Researcher: The target is a phosphohydrolase from Dielma fastidiosa, with this sequence: MSDSMVTQSGERVTPLACDEKQIHIEDIAHALSQLCRANGHTKYFYSVGQHCINCALEAKARGFGKQLQLTALLHDASEAYMADLIRPIKQQMPKYCEAEDQLLAVILKKYGLDPELPASIKMIDDAMLAAEFKDLVGPELIEYQAELITEPDLKEKTCSEIKQTYLKLFQELTQ

The starting minibinder is: SRLDPRDRIKEAIYQVAYDFDQALLATTDPSDPAVRRARAELFRTVHRLIGSSGSAESMRAQLRRRLGRFPEALEPLD

Structure prediction before any mutation:
Amino acid sequence: MSDSMVTQSGERVTPLACDEKQIHIEDIAHALSQLCRANGHTKYFYSVGQHCINCALEAKARGFGKQLQLTALLHDASEAYMADLIRPIKQQMPKYCEAEDQLLAVILKKYGLDPELPASIKMIDDAMLAAEFKDLVGPELIEYQAELITEPDLKEKTCSEIKQTYLKLFQELTQ
Amino acid sequence: SRLDPRDRIKEAIYQVAYDFDQALLATTDPSDPAVRRARAELFRTVHRLIGSSGSAESMRAQLRRRLGRFPEALEPLD
Repeated sequence: MSDSMVTQSGERVTPLACDEKQIHIEDIAHALSQLCRANGHTKYFYSVGQHCINCALEAKARGFGKQLQLTALLHDASEAYMADLIRPIKQQMPKYCEAEDQLLAVILKKYGLDPELPASIKMIDDAMLAAEFKDLVGPELIEYQAELITEPDLKEKTCSEIKQTYLKLFQELTQ
Repeated sequence: SRLDPRDRIKEAIYQVAYDFDQALLATTDPSDPAVRRARAELFRTVHRLIGSSGSAESMRAQLRRRLGRFPEALEPLD
């Protein structure tokens, strides 16, 4: 198909008309571990993969069960196929937002999760963004100030470390 | 496919807490009727679901522990 891509696993994926069969967690972990946050303007490399791990650990610390921990781990999984487009740009592109939501819903459904993100995950994501912005981007320009229970690991890590940690956590949460 | 019962209760509380946070972000006036309505719904939902036995301070402490943010946003407007 003219609108397809080939992933690291060799799968051919059509992101805008995706089938669950085209989705592989190994591809998600691979891509997210190499995908920078904040369009690369953090002080050093900080990946979407590391962000998602930190969100899943926060959900665990808040006492949520495995389904919501897995939802936190996967909440940005569509970015493995569509990139992490910053909000000021994405807000001007409603078709992009709709496509992103549809792809995420396919991914979440494949793993037995609610296709719409619950408020708990949105609040964890907002709190994590605030902590990340403060430490890795600064100055503090984020209005939303929610606290985390965890002290997230924001240290610079290799893509390989993050990929391995992401996959291990996924396996623990799906067994 | 359903969340376990404890997660469903937490999620309902998170939903009203999220709605309250969004109401606060949408205005510069904490006295805005939308903020007051969202606070009332949050308080009612928390009381209904976890049966607060204490003061507003006890409820705020419990929510802060569970939500990671919050008790300051629950204080009455003065």

Modeller: Every structure and effect described here comes from computational prediction, not measurement.

Researcher: With the starting design as the template, the first mutant is p.Asp7Arg. Binder Asp7, in helix 1, rests against target Phe64 and Leu68 and hydrogen-bonds to the Gly65 backbone. Does the substitution compromise binding?

Modeller: Yes, predicted binding is severely compromised, and the binder cannot be placed reliably. A short carboxylate can accept a hydrogen bond from a backbone amide, a role the long, positive arginine probably cannot fill.

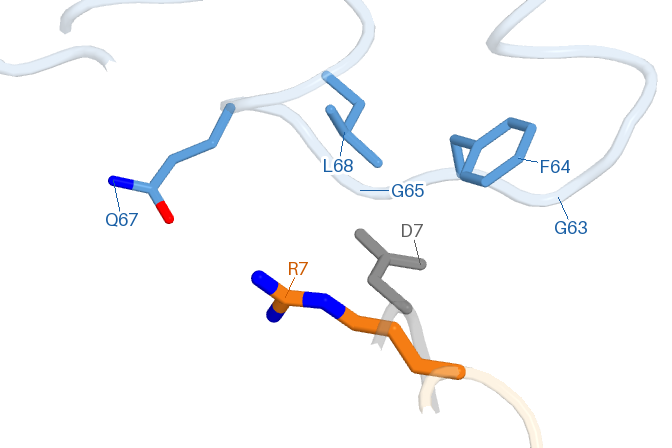
Substitution p.Asp7Arg on the template's pose, with the old side chain gray, the new one orange, and target residues including Phe64, Gly65 and Leu68 blue. The close-ups each come from a single predicted structure, whose polar contacts are dashed; some don't hold up in repeat predictions, and the text doesn't count them.

Researcher: Besides that aspartate, p.Asp7Tyr + p.Arg66Asp replaces binder Arg66 in helix 3, which grazes target Arg62. If both were made, would binding suffer?

Modeller: Yes, it would be expected to suffer badly, with no dependable binding arrangement. The two effects cannot be separated, but both mutants lacking Asp7 fare poorly, suggesting that its small size and backbone hydrogen bond matter.

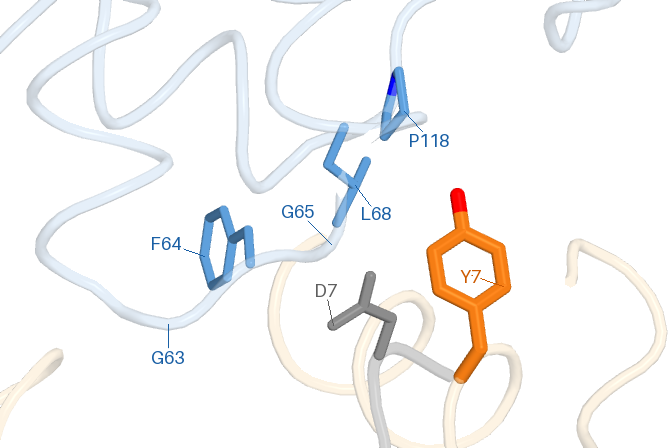
Substitution p.Asp7Tyr, shown with target Phe64, Gly65 and Leu68.

Researcher: Binder Glu11, in helix 1, contacts target Pro118 and hydrogen-bonds to the Ala119 and Ser120 backbone and the Ser120 side chain. Binder Glu72, in helix 4, lies near the similarly charged target Glu147. After p.Glu11Ser + p.Glu72Ala, how well does it bind?

Modeller: Less well than before, by prediction. Ser11 only brushes target Phe64, Leu68 and Ser120, Ala72 has no lasting contact, and binder Tyr14 loses target Ala119. Binder Arg69 gains a salt bridge to target Glu147, but that apparently cannot compensate for a serine too short to reach the glutamate's partners.

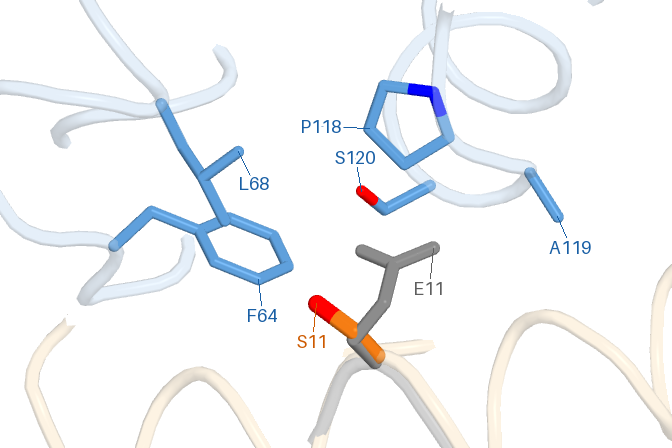
Substitution p.Glu11Ser, shown with target Pro118, Ala119 and Ser120.

Researcher: Mutant p.Glu11Leu + p.Arg64Tyr replaces the same hydrogen-bonding glutamate and binder Arg64, a helix 3 residue with no regular target partner. Does it reduce binding?

Modeller: Yes, it greatly reduces predicted binding. The binder shifts, and its Arg65 forms a salt bridge with target Glu147. Leu11 lies against target Leu68 and Pro118, while Tyr64 stays unengaged. Neither substitution is isolated, but hydrophobic contact seems a poor replacement for the hydrogen bonds of Glu11.

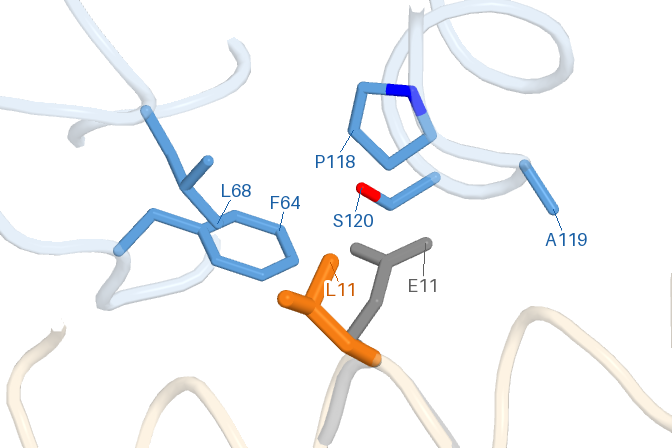
Substitution p.Glu11Leu, shown with target Leu68, Pro118 and Ser120.

Researcher: Binder Arg69, in a loop, leans on target Tyr144 and Gln145 and hydrogen-bonds to the latter's backbone. Does p.Arg69Lys compromise binding relative to the template?

Modeller: No, it matches it in the prediction. Lys69 keeps only the Tyr144 contact, so the bond to Gln145 looks dispensable. With no gain, the template keeps arginine.

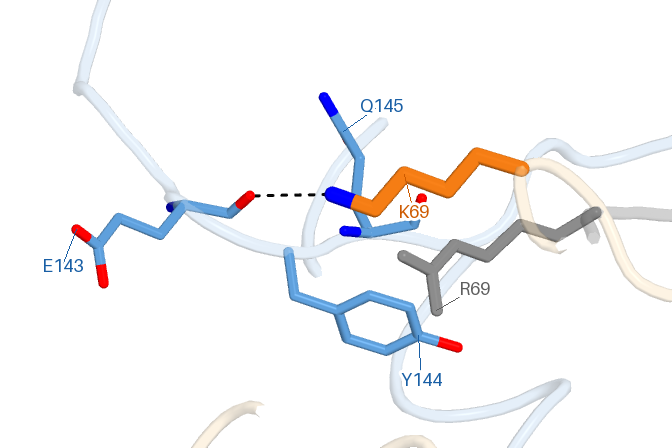
Substitution p.Arg69Lys near target Tyr144 and Gln145, with the template laid onto the mutant's pose.

Researcher: Binder Gln15, in helix 1, sits against target Ala119, and binder Arg65, in helix 3, just reaches target Ile149. If p.Gln15Tyr + p.Arg65Met were made, would binding suffer?

Modeller: Yes, modelled binding would suffer heavily. No trustworthy placement emerges, so contacts cannot explain it. Tyrosine might crowd the target around Ala119, but either substitution could be responsible.

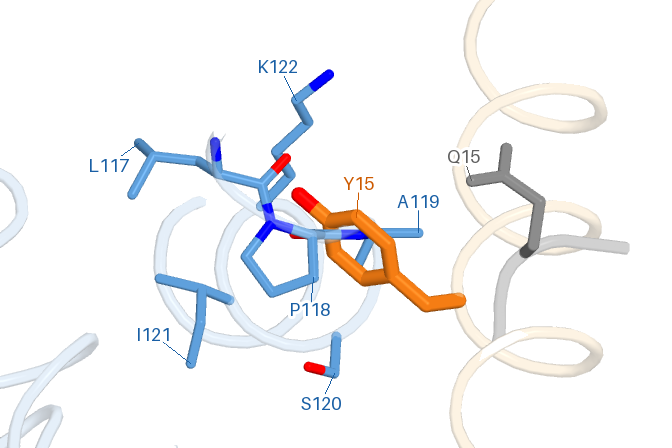
Substitution p.Gln15Tyr on the template's pose, with target Pro118, Ala119 and Lys122.

Researcher: Mutant p.Arg64Val + p.Arg69Tyr changes the binder's unengaged Arg64 and its arginine beside target Tyr144 and Gln145. How well does it bind afterwards?

Modeller: Probably about as well as before, the prediction says, so the template stands. Val64 has no stable contact, and Tyr69 merely skims target Arg62. This again suggests that the contacts of Arg69 contribute little.

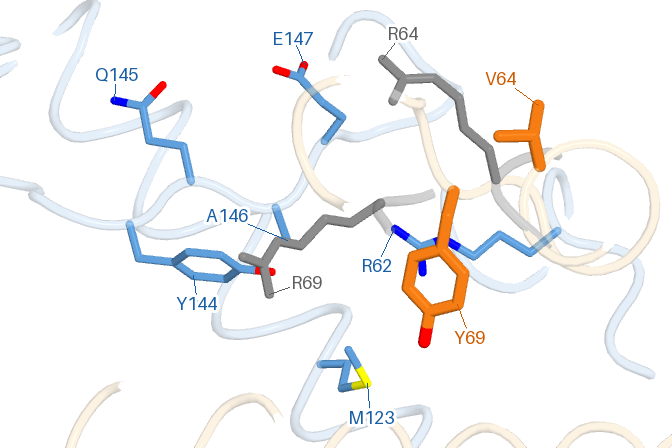
Substitutions p.Arg64Val + p.Arg69Tyr, shown with target Arg62, Tyr144 and Gln145.

Researcher: Binder Leu3, in the N-terminal loop, nestles against target Gln67 and Leu68. Does p.Leu3Phe + p.Arg64Glu, which also reverses the charge of the free arginine, reduce binding?

Modeller: Yes, computed binding falls sharply, and the binder's position becomes uncertain. The ring may fit poorly where leucine sat, or the charge reversal may disturb the binder; there are no reliable contacts to decide from.

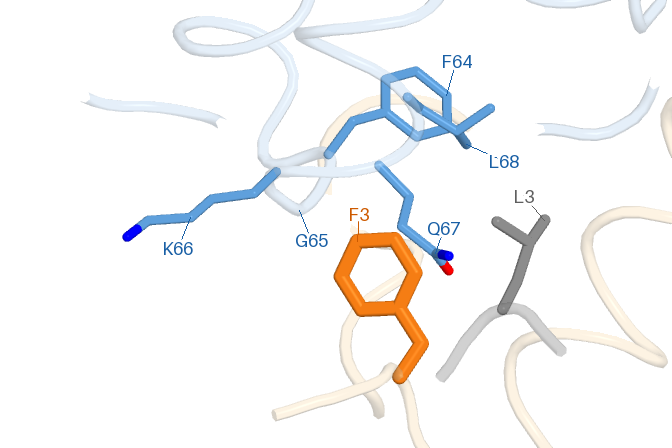
Substitution p.Leu3Phe on the template's pose, with target Gln67 and Leu68.

Researcher: Binder Arg66 has only that glancing contact with target Arg62. Does p.Arg66Glu compromise binding relative to the template?

Modeller: No, it is a predicted improvement and becomes the template. Glu66 has no persistent target contact, but the binder repositions. Its Ser1 gains a backbone hydrogen bond with target Gln67, and its helix 2 residues Phe43 and His47 meet target Glu147 and Ile149, respectively. Removing a positive charge near Arg62 may permit this fit. Aspartate at 66 also removed that charge, but losing Asp7 could have masked any benefit.

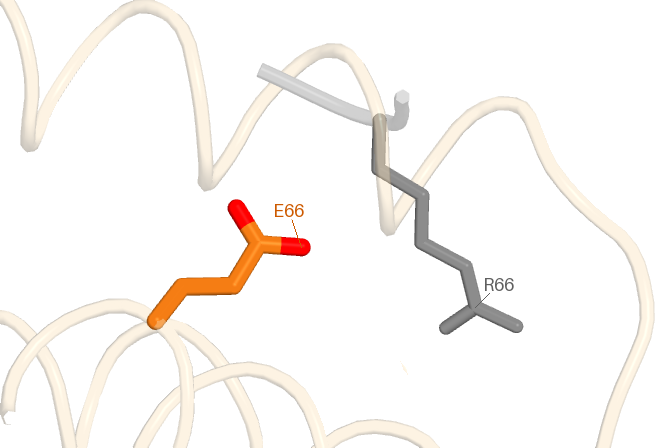
Substitution p.Arg66Glu, with the earlier binder laid onto the new pose and no target residue near enough to draw.

Researcher: Binder His47 now rests on target Ile149. If p.His47Tyr were made, would binding suffer?

Modeller: Yes, a large loss is predicted, with no convincing bound arrangement. The bigger tyrosine may not fit where helix 2 meets the target.

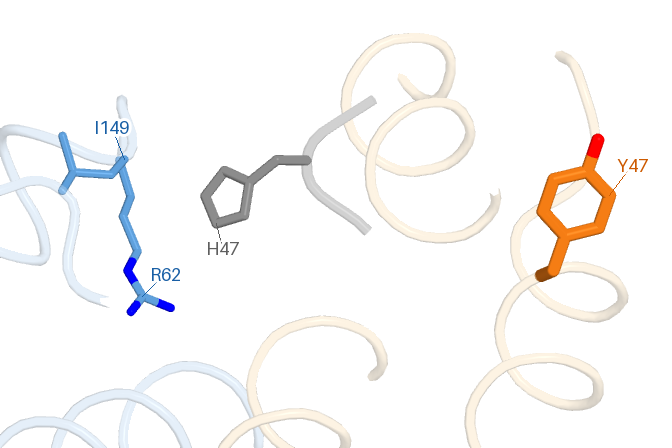
Substitution p.His47Tyr on the template's pose, with target Arg62 and Ile149.

Researcher: Binder Lys10, in helix 1, hydrogen-bonds to the backbone of target Gly63 and lies along Phe64. After p.Lys10Leu, how well does it bind?

Modeller: About as well as before, in the model, and the template is unchanged. Leu10 keeps the Phe64 contact without the hydrogen bond, and binder Tyr14 loses target Ala119. The hydrocarbon part of lysine may be what counts here, and leucine can supply that.

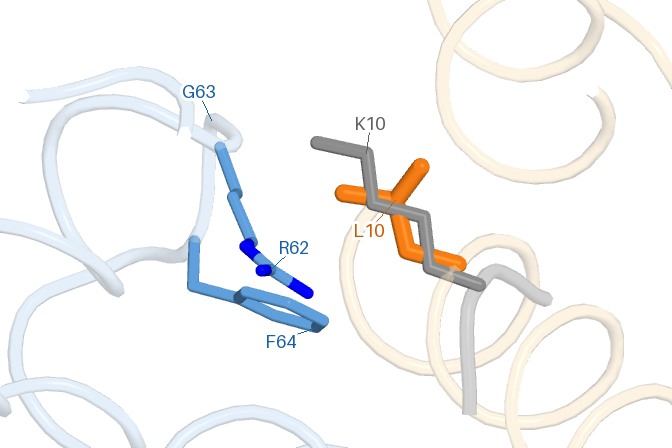
Substitution p.Lys10Leu, shown with target Arg62, Gly63 and Phe64.

Researcher: Binder Asp4, in the N-terminal loop, lightly touches target Gln67. Does p.Asp4Tyr reduce binding?

Modeller: Yes, it reduces predicted binding. Tyr4 settles against target Gly65 and binder Arg44 gains a salt bridge to target Glu147, but binder Ser1 loses its bond to Gln67. The bulky ring perhaps displaces the loop at a cost the new contacts do not repay.

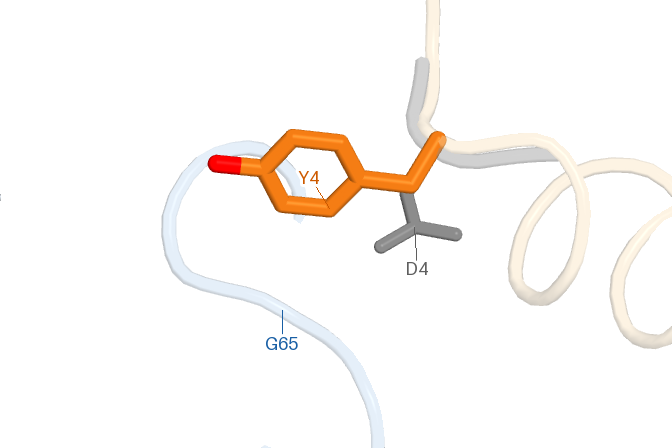
Substitution p.Asp4Tyr, shown with target Gly65.

Researcher: Mutant p.Lys10Leu + p.His47Tyr replaces both the lysine at target Gly63 and Phe64 and the histidine at target Ile149. Does it compromise binding?

Modeller: Yes, the predicted loss is large, although Leu10 still meets Phe64 and Tyr47 meets Ile149. Those contacts do not explain it, but the single mutants point to the tyrosine, since Leu10 alone is tolerated.

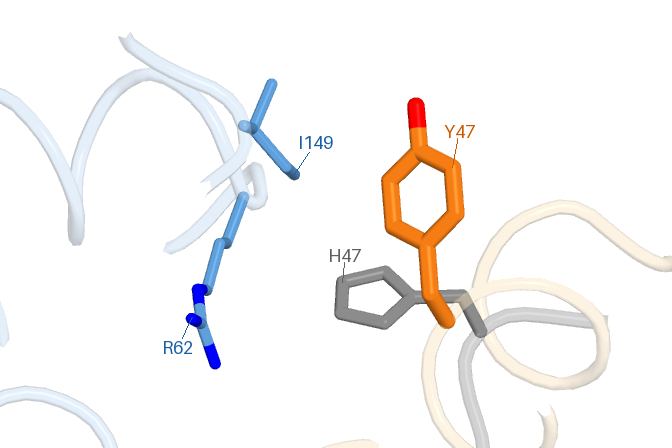
Substitution p.His47Tyr, shown with target Arg62 and Ile149.

Researcher: If p.Lys10Arg were made, at that same position beside target Gly63 and Phe64, would binding suffer?

Modeller: No, it would be expected to hold steady. Arg10 preserves both interactions, plausibly because it too has a long stem and a hydrogen-bond donor at its tip. Binder Arg39 also gains a hydrogen bond to the backbone of target Ile142, without clear benefit. The template keeps lysine.

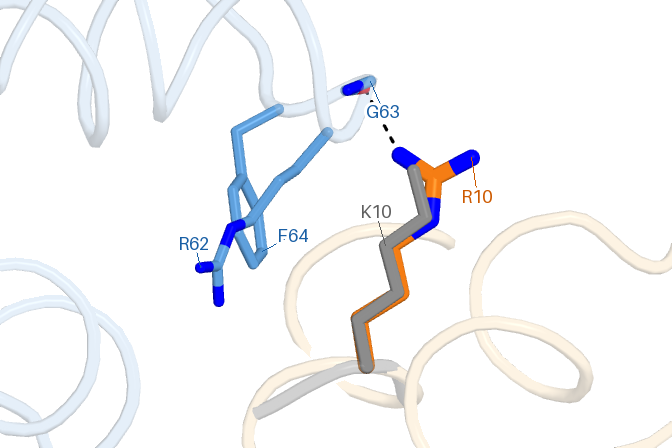
Substitution p.Lys10Arg, shown with target Arg62, Gly63 and Phe64.

Researcher: In this template, binder Leu3 contacts target Leu68, and binder His47 contacts target Ile149. After p.Leu3Glu + p.His47Tyr, how well does it bind?

Modeller: Far less well, according to the prediction, which gives no reliable placement. Tyr47 alone is enough for such a loss, so this says little about Glu3.

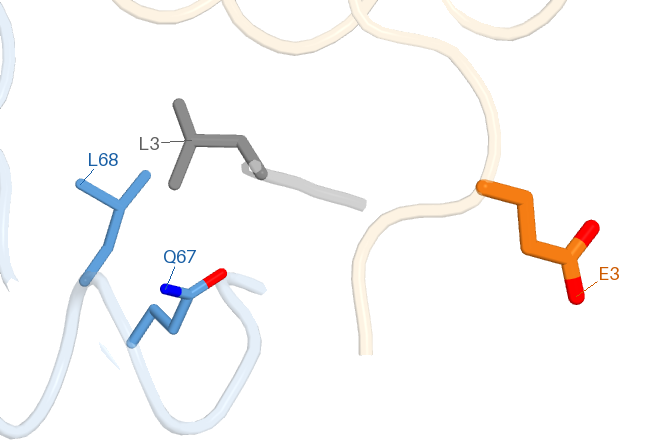
Substitution p.Leu3Glu on the template's pose, with target Gln67 and Leu68.

Researcher: Mutant p.Leu3Glu + p.Asp21Leu replaces that leucine along with binder Asp21, a helix 1 residue without a consistent target contact. Does it reduce binding?

Modeller: No, it increases predicted binding, and both substitutions join Glu66 in the template. Glu3 makes a backbone hydrogen bond with target Gln67, Leu21 grazes target Met123, and binder Asp7 loses target Leu68. Glutamate may suit the polar surroundings of Gln67, and leucine may suit methionine better than aspartate does, but neither can be credited separately.

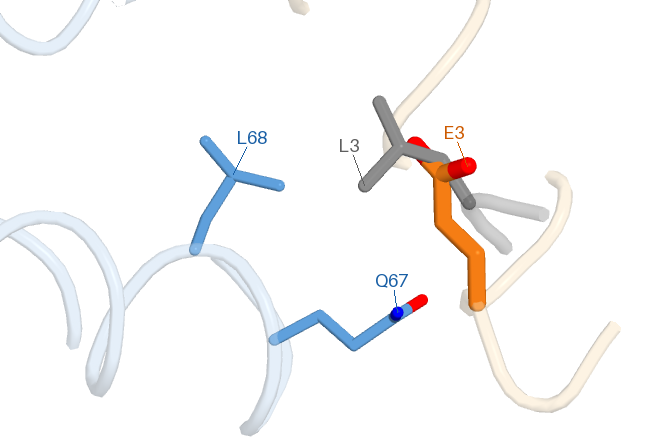
Substitution p.Leu3Glu, shown with target Gln67 and Leu68.

Researcher: Binder His47 now lies against both target Arg62 and Ile149. Does p.His47Tyr compromise binding relative to this template?

Modeller: Yes, modelled binding drops steeply. Tyr47 contacts target Arg62 and Glu147, hydrogen-bonding to the former and to the latter's backbone, but leaves Ile149. Extra hydrogen bonds apparently do not replace the fit of the smaller ring.

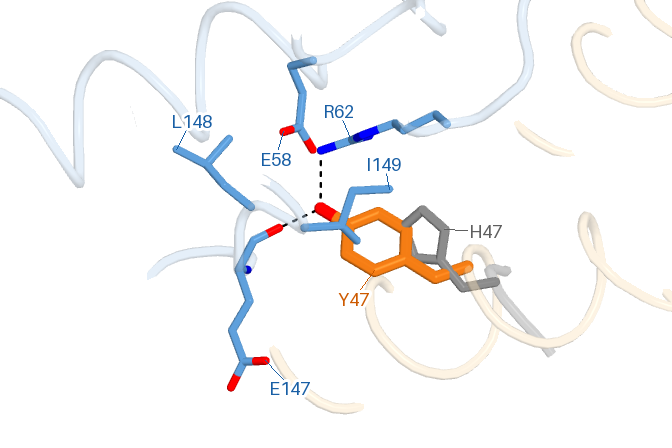
Substitution p.His47Tyr, shown with target Arg62, Glu147 and Ile149.

Researcher: Binder Ala61, in helix 3, has no sustained target contact. If it changed together with that histidine, in p.His47Tyr + p.Ala61Glu, would binding suffer?

Modeller: Yes, it is predicted to suffer greatly. The binder shifts, putting Tyr47 against target Met123 and Ala146, while Glu61 stays unengaged. Binder Lys10 loses its bond to target Gly63, and binder Phe43 leaves target Glu147. Tyrosine is the likelier cause, given its effect alone.

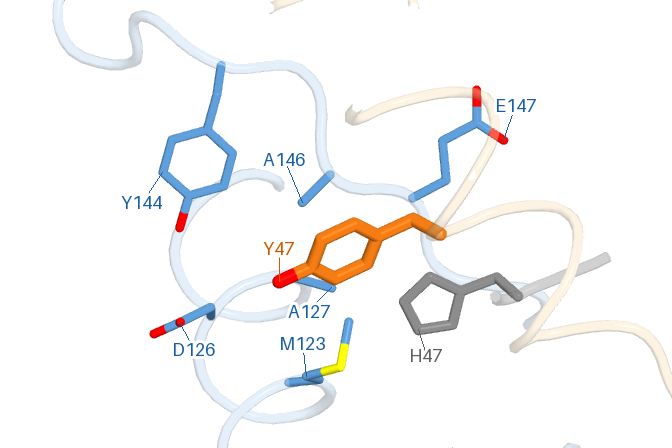
Substitution p.His47Tyr near target Met123 and Ala146, with the template laid onto the mutant's pose.

Researcher: Which design is best overall?

Modeller: The one carrying p.Leu3Glu + p.Asp21Leu + p.Arg66Glu. It is predicted to bind far better than the start, with a confidently modelled interface. Its sequence is: SREDPRDRIKEAIYQVAYDFLQALLATTDPSDPAVRRARAELFRTVHRLIGSSGSAESMRAQLRRELGRFPEALEPLD

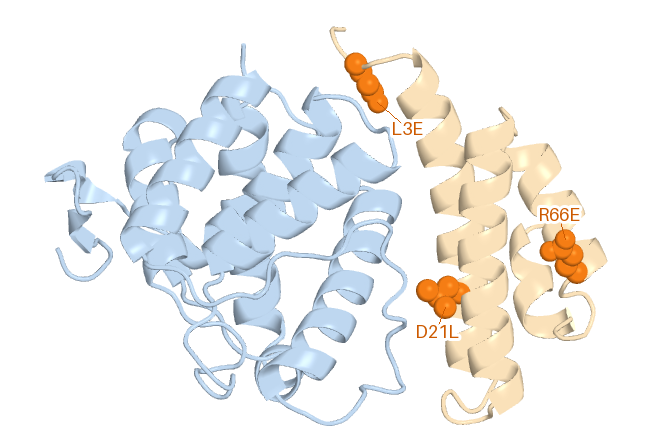
The final complex, with the target pale blue, the binder pale orange and the side chains that differ from the start as orange spheres.

Researcher: What does this target want from a binder?

Modeller: The predictions favor two carboxylates on binder helix 1: a short Asp7 for the backbone of target Gly65, and a longer Glu11 for target Ala119 and Ser120. Binder Tyr14, Gln15, Ala17 and Tyr18 together cover target Phe64, Ala119 and Met123, though none is varied alone. Position 10 accepts lysine, arginine or leucine, each offering hydrocarbon to target Phe64.

They also favor glutamate over arginine at binder position 66, and Glu3 paired with Leu21. In that design, helix 2 sets His47 against target Arg62 and Ile149, and Phe43 against target Glu147 and Leu148. Binder Arg36 pairs with target Glu140, and binder Arg39 hydrogen-bonds to the backbone of target Ile142 and Glu143.

Above all, the predictions argue against tyrosine at binder position 47. They also disfavor replacing Asp7, adding tyrosine at position 4 and, on evidence from double mutants only, giving up Glu11. New contacts alone are a poor guide, since several mutants gain salt bridges or hydrogen bonds while predicted binding falls.